# Substitutions in a minibinder against an HTH asnC-type domain-containing protein

The binder covered a stretch of β-sheet and its adjoining loops on the target, an HTH asnC-type domain-containing protein. This surface was rich in aromatic and aliphatic side chains, with backbone groups available for hydrogen bonding.

Target sequence: MDDTDRAILRELQIDGRIPYADLGPKVGLSPSAARLRLQRLIDAKVVQVVGVTDPMTMGRQAMALLGVRIDGDPRAVADELSRHDEVVYTVLTAGGFDLFAEVVCSQPRDLLDFINDVVRPVEGVASVENFPYFGIHTHRFLWHVD

Starting binder sequence: SKALEEAHLKELEELNAEYLSEADQADARDILSRAKEMSFEEFMGEAQGLLERAGAEDITFISKFMILMAAMHNIYNS

Here is the predicted structure of the unmutated complex.
Amino acid sequence: MDDTDRAILRELQIDGRIPYADLGPKVGLSPSAARLRLQRLIDAKVVQVVGVTDPMTMGRQAMALLGVRIDGDPRAVADELSRHDEVVYTVLTAGGFDLFAEVVCSQPRDLLDFINDVVRPVEGVASVENFPYFGIHTHRFLWHVD
Amino acid sequence: SKALEEAHLKELEELNAEYLSEADQADARDILSRAKEMSFEEFMGEAQGLLERAGAEDITFISKFMILMAAMHNIYNS
Repeated sequence: MDDTDRAILRELQIDGRIPYADLGPKVGLSPSAARLRLQRLIDAKVVQVVGVTDPMTMGRQAMALLGVRIDGDPRAVADELSRHDEVVYTVLTAGGFDLFAEVVCSQPRDLLDFINDVVRPVEGVASVENFPYFGIHTHRFLWHVD
Repeated sequence: SKALEEAHLKELEELNAEYLSEADQADARDILSRAKEMSFEEFMGEAQGLLERAGAEDITFISKFMILMAAMHNIYNS
């Protein structure tokens, strides 16, 4: 990972909604070169990004907090949900919900499909409530080689 | 449980100290102190408003902050 790659990661941490047209000049690249560089970092696992594979679509990502009620062992549900790359964080809680999960998908339609086809069917999940994050155009990146 | 509350509150306070000004940290504590008086949606709206006023742009911070605030409201209203 060179200095240009580090600059890209820093700019995305500062502004996760930065367009390629703005990102490129800030790091000394064209928009297309910045896109290719970021994709290489994602492919090489330098950046652990959940649900984002093309930064040109970052302004259209769907991000949501899911409140989950569970009949059964909440730890088992959290473990199962965490196997999916779309699930960024899970937190066990107490009260009306048993677990919160943060989910990031590439497009809004993918979020609905993930909830209905992946989350709701998990054994022990009794209900899922969707709380959209900021409501529009939230970006998600996990930074760093850990 | 009380152990879960203490753990999440500690993690949230450490997170906020790293990313928020002292004024924004006080704002976060005020929002938390009113958790029992707000619905979940109202509380999360207050939390999101704090992030917007603070100019928060670090996606990792935003994500951790919101999920921990959600967990705290749920606990306080259990």

Binder helix 4 lay across target Y89, V91 and F100 and reached the target loop from T93 to F97, with helices 1 and 3 contributing on its flanks. All structures and effects on binding were computed rather than measured, reflecting a prediction model's assessment of the interface. Each candidate was compared with the parent sequence, the best design up to that point.

## The margins of the sheet

The first candidate carried L4→R + I59→V. Binder L4 had rested against target T93, while I59 only grazed target M63. The result was a far poorer predicted binder, with no reliable placement on the target. A long, charged arginine may have suited the leucine's site badly, but the two effects could not be separated.

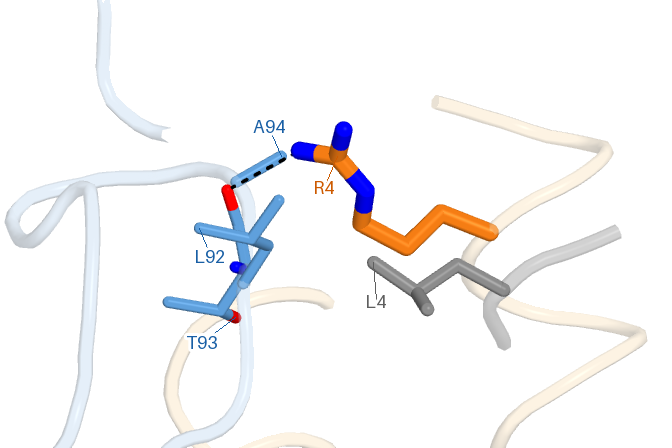
Binder L4→R beside target L92, T93 and A94, with the old side chain in gray, the new one in orange and target residues in blue. Dashes in these pictures mark polar contacts in a single prediction; the text counts only contacts that most of the models share.

E57→L + S63→H changed a loop glutamate with no persistent target contact and a helix 4 serine that touched target Y89. This candidate was a better predicted binder and became the parent sequence. In a shifted pose, L57 met target L9, Q13 and L142, and binder A71 gained target V91. H63 lay against target M63 and Y89 and hydrogen-bonded to target E102. The added nonpolar contact, the hydrogen bond or both could have helped.

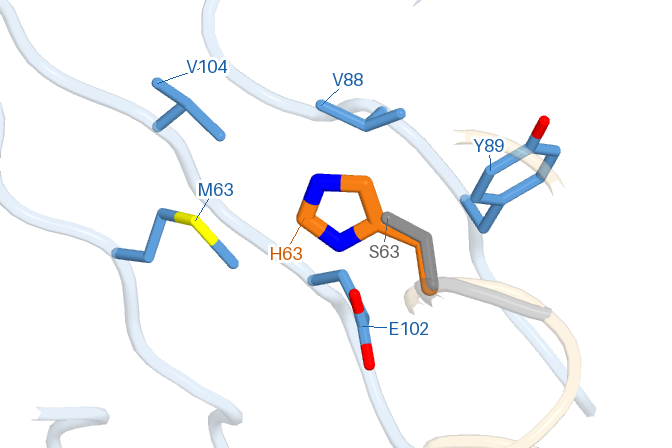
Binder S63→H among target M63, V88, Y89, E102 and V104, with the old binder overlaid on the new pose.

## Helix 4 and the preceding loop

I67→V removed a methylene from a central residue that touched target L65, Y89, T90, V91, F100, A101 and E102. It produced a far poorer predicted binder. Valine reached only target Y89 and V91, and as the binder moved, its H63 lost target Y89 and its A71 lost target V91. Valine probably gave up packing without an adequate return, despite a new hydrogen bond from binder E11 to target Y89.

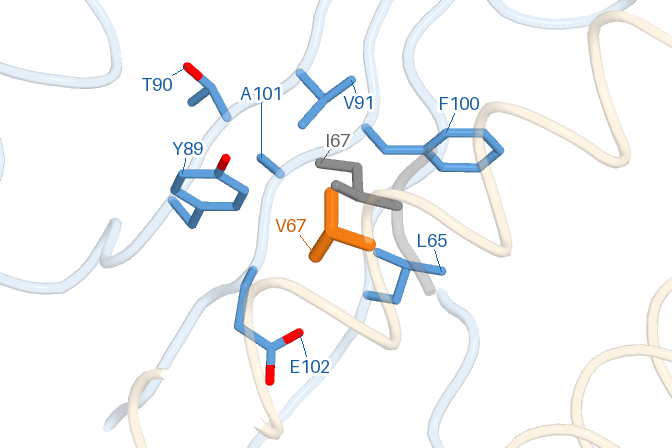
Binder I67→V with target L65, Y89, T90, V91, F100, A101 and E102.

K64→Y + A70→L replaced a lysine lying against target Y89 and an alanine facing target F100. The candidate was a much poorer predicted binder and could not be positioned with confidence. Either bulkier side chain might have crowded the helix off the sheet.

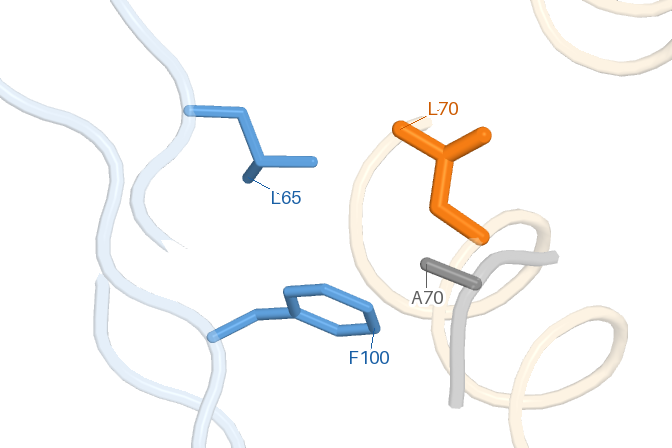
Binder A70→L beside target L65 and F100.

I67→P put proline in place of the isoleucine that spanned the target strands bearing L65, Y89 and F100. This made a better predicted binder and was carried forward. Proline touched target L65 and Y89. The pose adjusted, so that binder E11 hydrogen-bonded to target Y89, H63 exchanged target Y89 for V88, and L4 lost target L92. Proline usually strains a helix, but its compact ring may have seated this one more favorably. Neither smaller size nor the E11 bond sufficed as an explanation, since the valine candidate shared both.

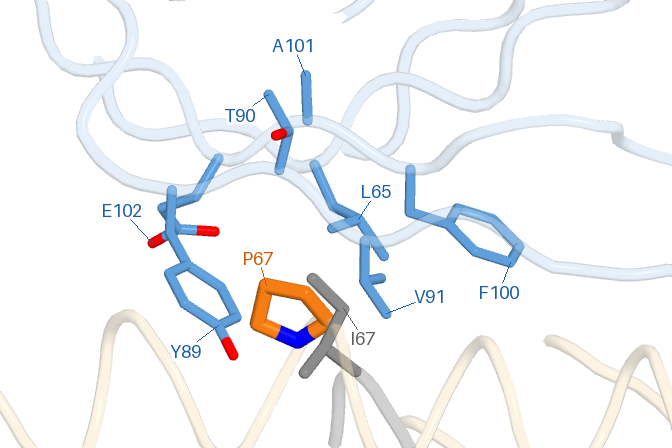
Binder I67→P with target L65, Y89, T90, V91, F100, A101 and E102.

L57→V shortened a loop residue that, in the new parent sequence, only brushed target L142. It gave a comparable predicted binder, and leucine was retained. V57 formed a backbone-to-backbone hydrogen bond with target W143. With so little side-chain contact at stake, the choice between these aliphatic residues probably mattered little.

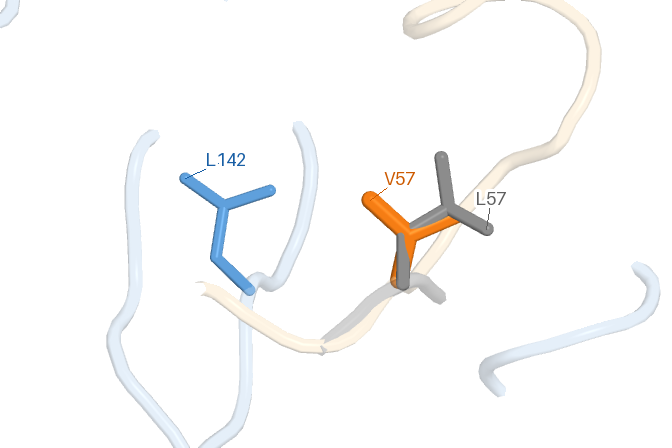
Binder L57→V near target L142, with the old binder overlaid on the new pose.

P67→Y introduced an aromatic ring where proline met target L65 and Y89. The outcome was a far poorer predicted binder. Tyrosine kept those partners and added target V91, F100, E102 and F134, but the binder moved. Although helix 3 gained contacts, binder H8, E11 and M66 lost target V91, Y89 and Y133, respectively. The large ring apparently made room for itself at the expense of interactions elsewhere.

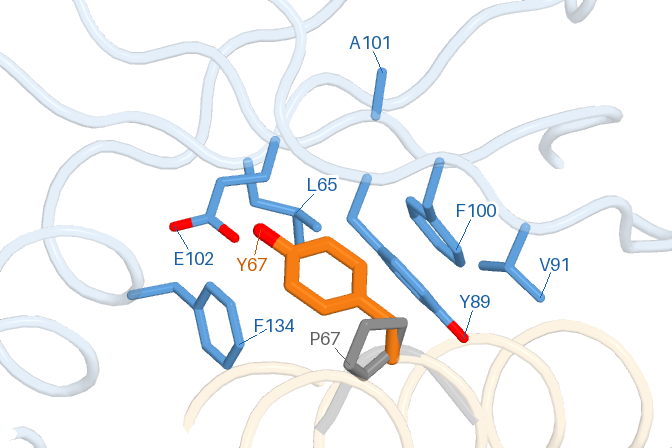
Binder P67→Y among target L65, Y89, V91, F100, A101, E102 and F134, with the old binder overlaid on the new pose.

P67→D placed an acidic side chain at the same site, against target L65 and Y89. This candidate was a far poorer predicted binder, for which no dependable pose emerged. Burying a carboxylate among nonpolar residues, close to target E102, was probably costly.

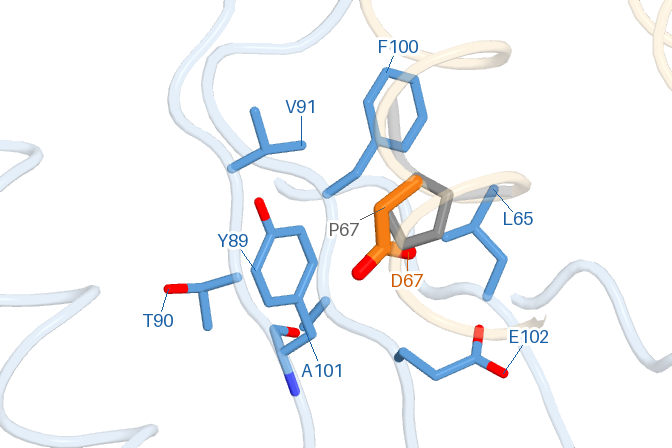
Binder P67→D, overlaid on the earlier pose, with target L65, Y89, T90, V91, F100, A101 and E102.

K64→I exchanged the lysine on target Y89 for a branched hydrocarbon. A poorer predicted binder resulted. Isoleucine still touched target Y89 in a shifted pose, so the contacts did not explain the loss. Lysine's flexibility or charge may have suited the site better.

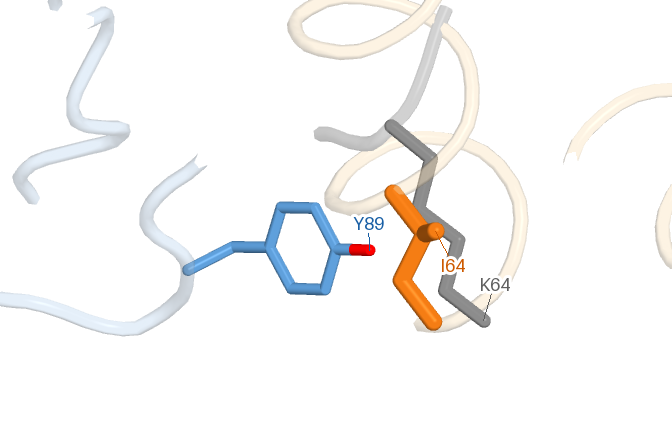
Binder K64→I beside target Y89.

A70→S added a hydroxyl to the alanine facing target F100. The candidate was a far poorer predicted binder and lacked a credible pose. A polar group pressed against the phenyl ring would probably shed water without gaining a hydrogen-bond partner, and serine also favors helices less than alanine does.

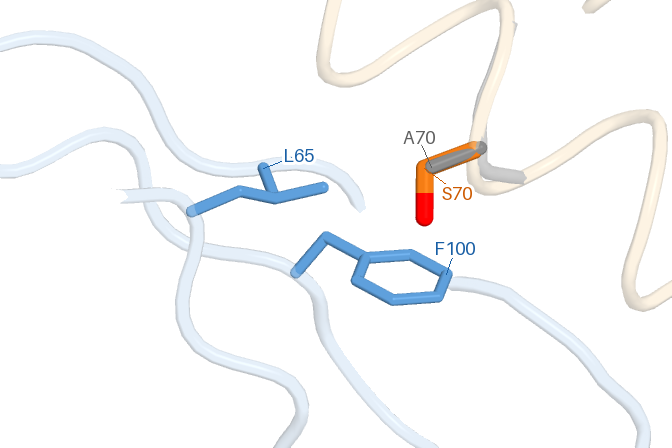
Binder A70→S, overlaid on the earlier pose, with target L65 and F100.

## Helix 3 and neighboring helix 4 positions

E52→S + K64→L altered a helix 3 glutamate that had no lasting target contact, together with the lysine on target Y89. The pair yielded a much poorer predicted binder whose placement was uncertain. Every candidate that replaced K64 had thus fared badly, although here serine might also have destabilized helix 3.

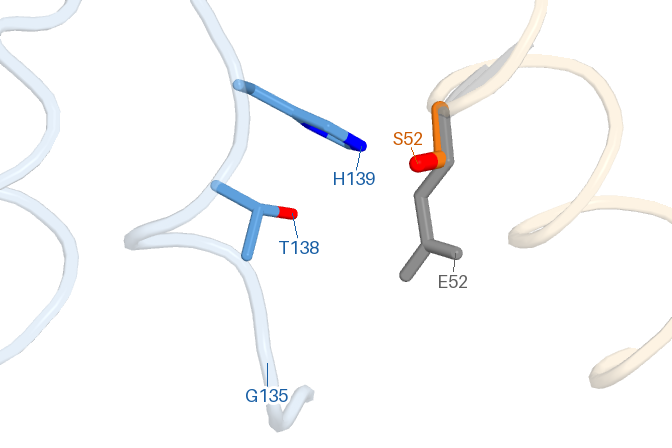
Binder E52→S, overlaid on the earlier pose, with target G135, T138 and H139.

F40→W + M44→A enlarged a ring that lay against target F100 and F131 and trimmed a methionine that skimmed target L65. This was a far poorer predicted binder, with no trustworthy pose. Tryptophan may have been too large, or the methionine may have supported the binder's own fold.

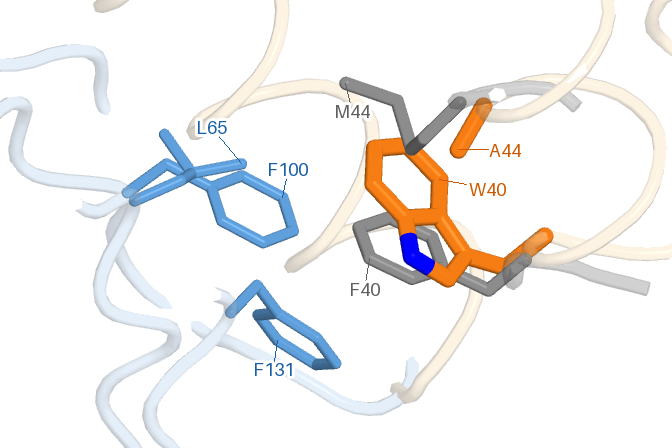
Binder F40→W + M44→A, overlaid on the earlier pose, with target L65, F100 and F131.

F40→L + L68→Q replaced the same phenylalanine and a helix 4 leucine that touched target V91. The candidate was neither a better nor a poorer predicted binder, and the parent sequence stood. L40 kept target F100 and F131 and added F97, while Q68 hydrogen-bonded to target Y89. As the pose shifted, helix 3 gained contacts with target L65 and I136, whereas helix 1 lost contacts with target T93, V91 and Y89. These changes may have roughly cancelled.

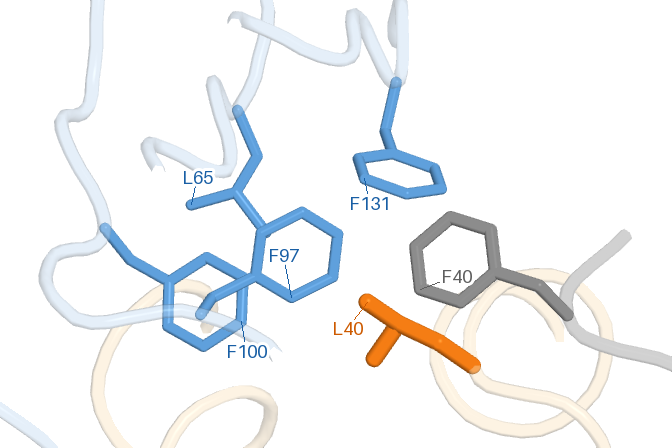
Binder F40→L among target L65, F97, F100 and F131.

I59→A shortened a helix 4 residue that had no consistent target contact in this parent sequence. It made a poorer predicted binder. The pose moved, and alanine lightly touched target R140. Direct contacts offered little explanation, though isoleucine may have helped position the start of the helix.

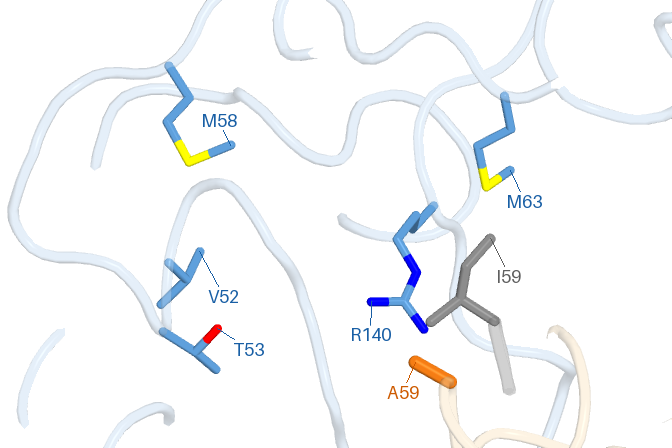
Binder I59→A with target V52, T53, M58, M63 and R140.

## Helix 1 and the rim of the interface

H8→N changed a helix 1 histidine that leaned on target V91 and hydrogen-bonded to the backbone of target L92. The candidate was a better predicted binder and took over as the parent sequence. Asparagine kept the hydrogen bond without the V91 contact, while binder L4 gained target L92 and binder L68 gained target Y89. The smaller amide may have satisfied the backbone while letting nearby side chains settle closer.

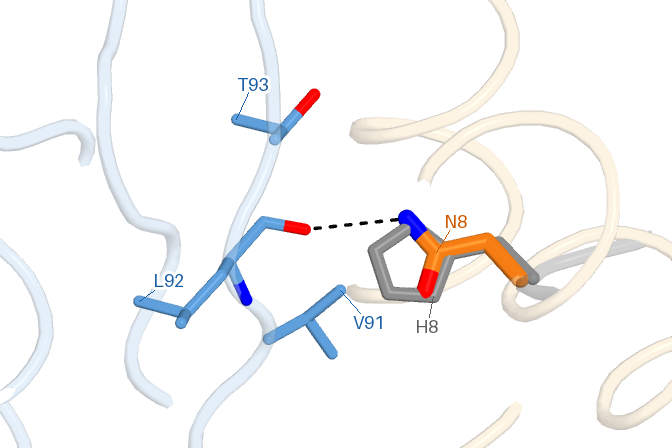
Binder H8→N beside target V91, L92 and T93, with the old binder overlaid on the new pose.

Q48→R + H63→S replaced a glutamine on target I136 and restored the original serine where histidine touched target M63 and V88 and hydrogen-bonded to target E102. Together they gave a poorer predicted binder. In the altered pose, R48 still met target I136, but S63 touched only target E102, without the hydrogen bond. Loss of the histidine's interactions was a plausible cause, though an effect of arginine could not be excluded.

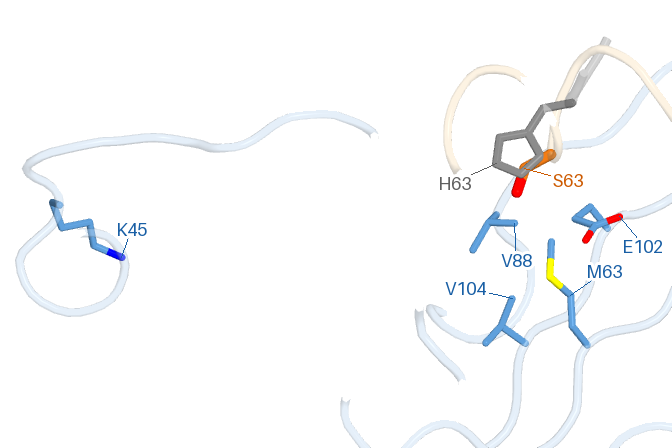
Binder H63→S with target K45, M63, V88, E102 and V104.

L68→I moved the branch point of a side chain resting on target Y89. The result was an essentially equivalent predicted binder, and the substitution was not adopted. Isoleucine kept the contact despite a change in pose, suggesting that this site tolerated either shape.

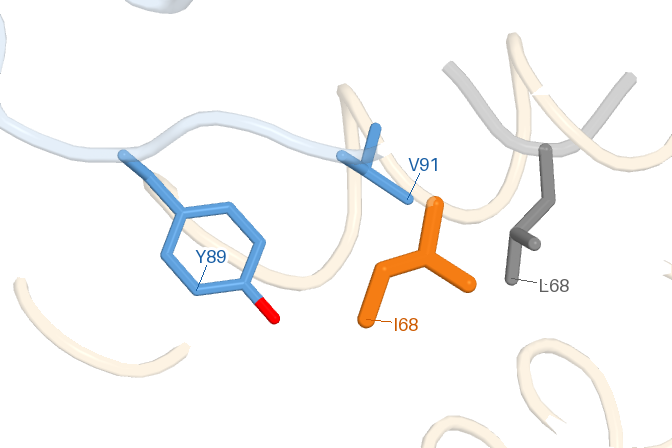
Binder L68→I beside target Y89 and V91.

G55→F + I59→L changed a loop glycine in faint contact with target W143 and H144 and an isoleucine that just reached target M63. The candidate was a far poorer predicted binder and had no well-defined placement. The loop may have needed glycine's backbone freedom, or position 59 may have needed isoleucine's shape, but neither substitution was tested alone.

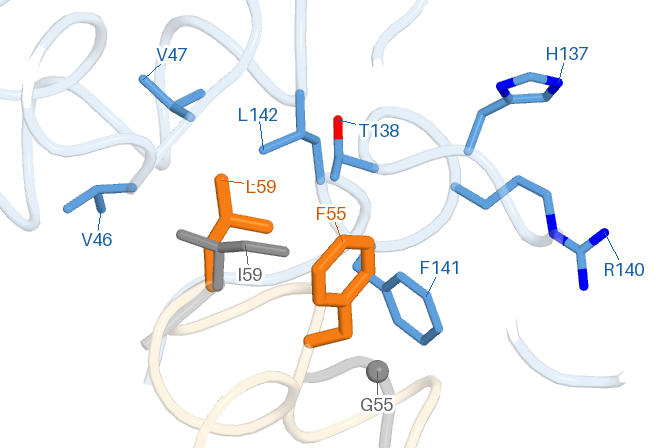
Binder G55→F + I59→L, overlaid on the earlier pose, with target V46, V47, H137, T138, R140, F141 and L142.

## The interface as a whole

The best design carried H8→N + E57→L + S63→H + I67→P. It was a far better predicted binder than the starting design, and its interface was modelled with confidence.

Final binder sequence: SKALEEANLKELEELNAEYLSEADQADARDILSRAKEMSFEEFMGEAQGLLERAGALDITFIHKFMPLMAAMHNIYNS

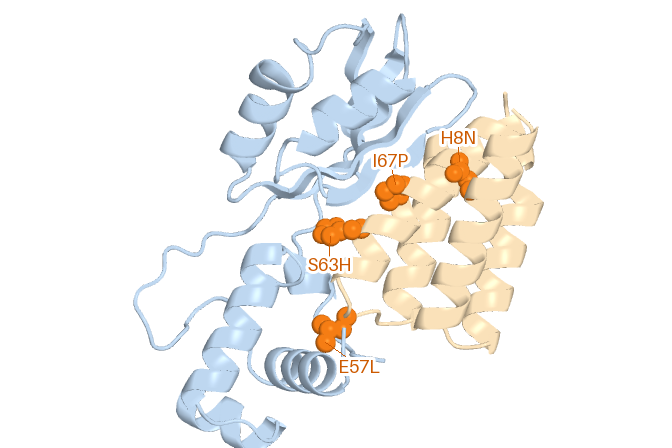
The final complex, with the target in pale blue, the binder in pale orange and side chains that differ from the start as orange spheres.

The predictions favored compact nonpolar residues where helix 4 crossed the sheet: proline at binder position 67 against target L65 and Y89, and alanine at 70 against target F100. Around them, they favored polar side chains with defined partners. Binder N8 bonded to the target L92 backbone and H63 to target E102, although histidine's contribution was never isolated. Binder E11 bonded to target Y89, and A71, N74 and I75 engaged the target loop from T93 to F97, but these positions were not varied.

Hydrophobic packing completed the modelled interface. Binder F40 met target F100 and F131, L51, L57 and I62 gathered on target F141, and K64 and L68 lay against target Y89. The predictions tolerated valine at 57, isoleucine at 68, and leucine at 40 paired with glutamine at 68. They favored keeping K64 and I59, and disfavored valine, tyrosine or aspartate at 67 and serine at 70. Added bulk at 40, 55 or 70 and arginine at 4 were also disfavored, though only in paired substitutions. Overall, the predictions favored a close-fitting center that preserved the surrounding hydrogen bonds over a central side chain that simply touched more of the target.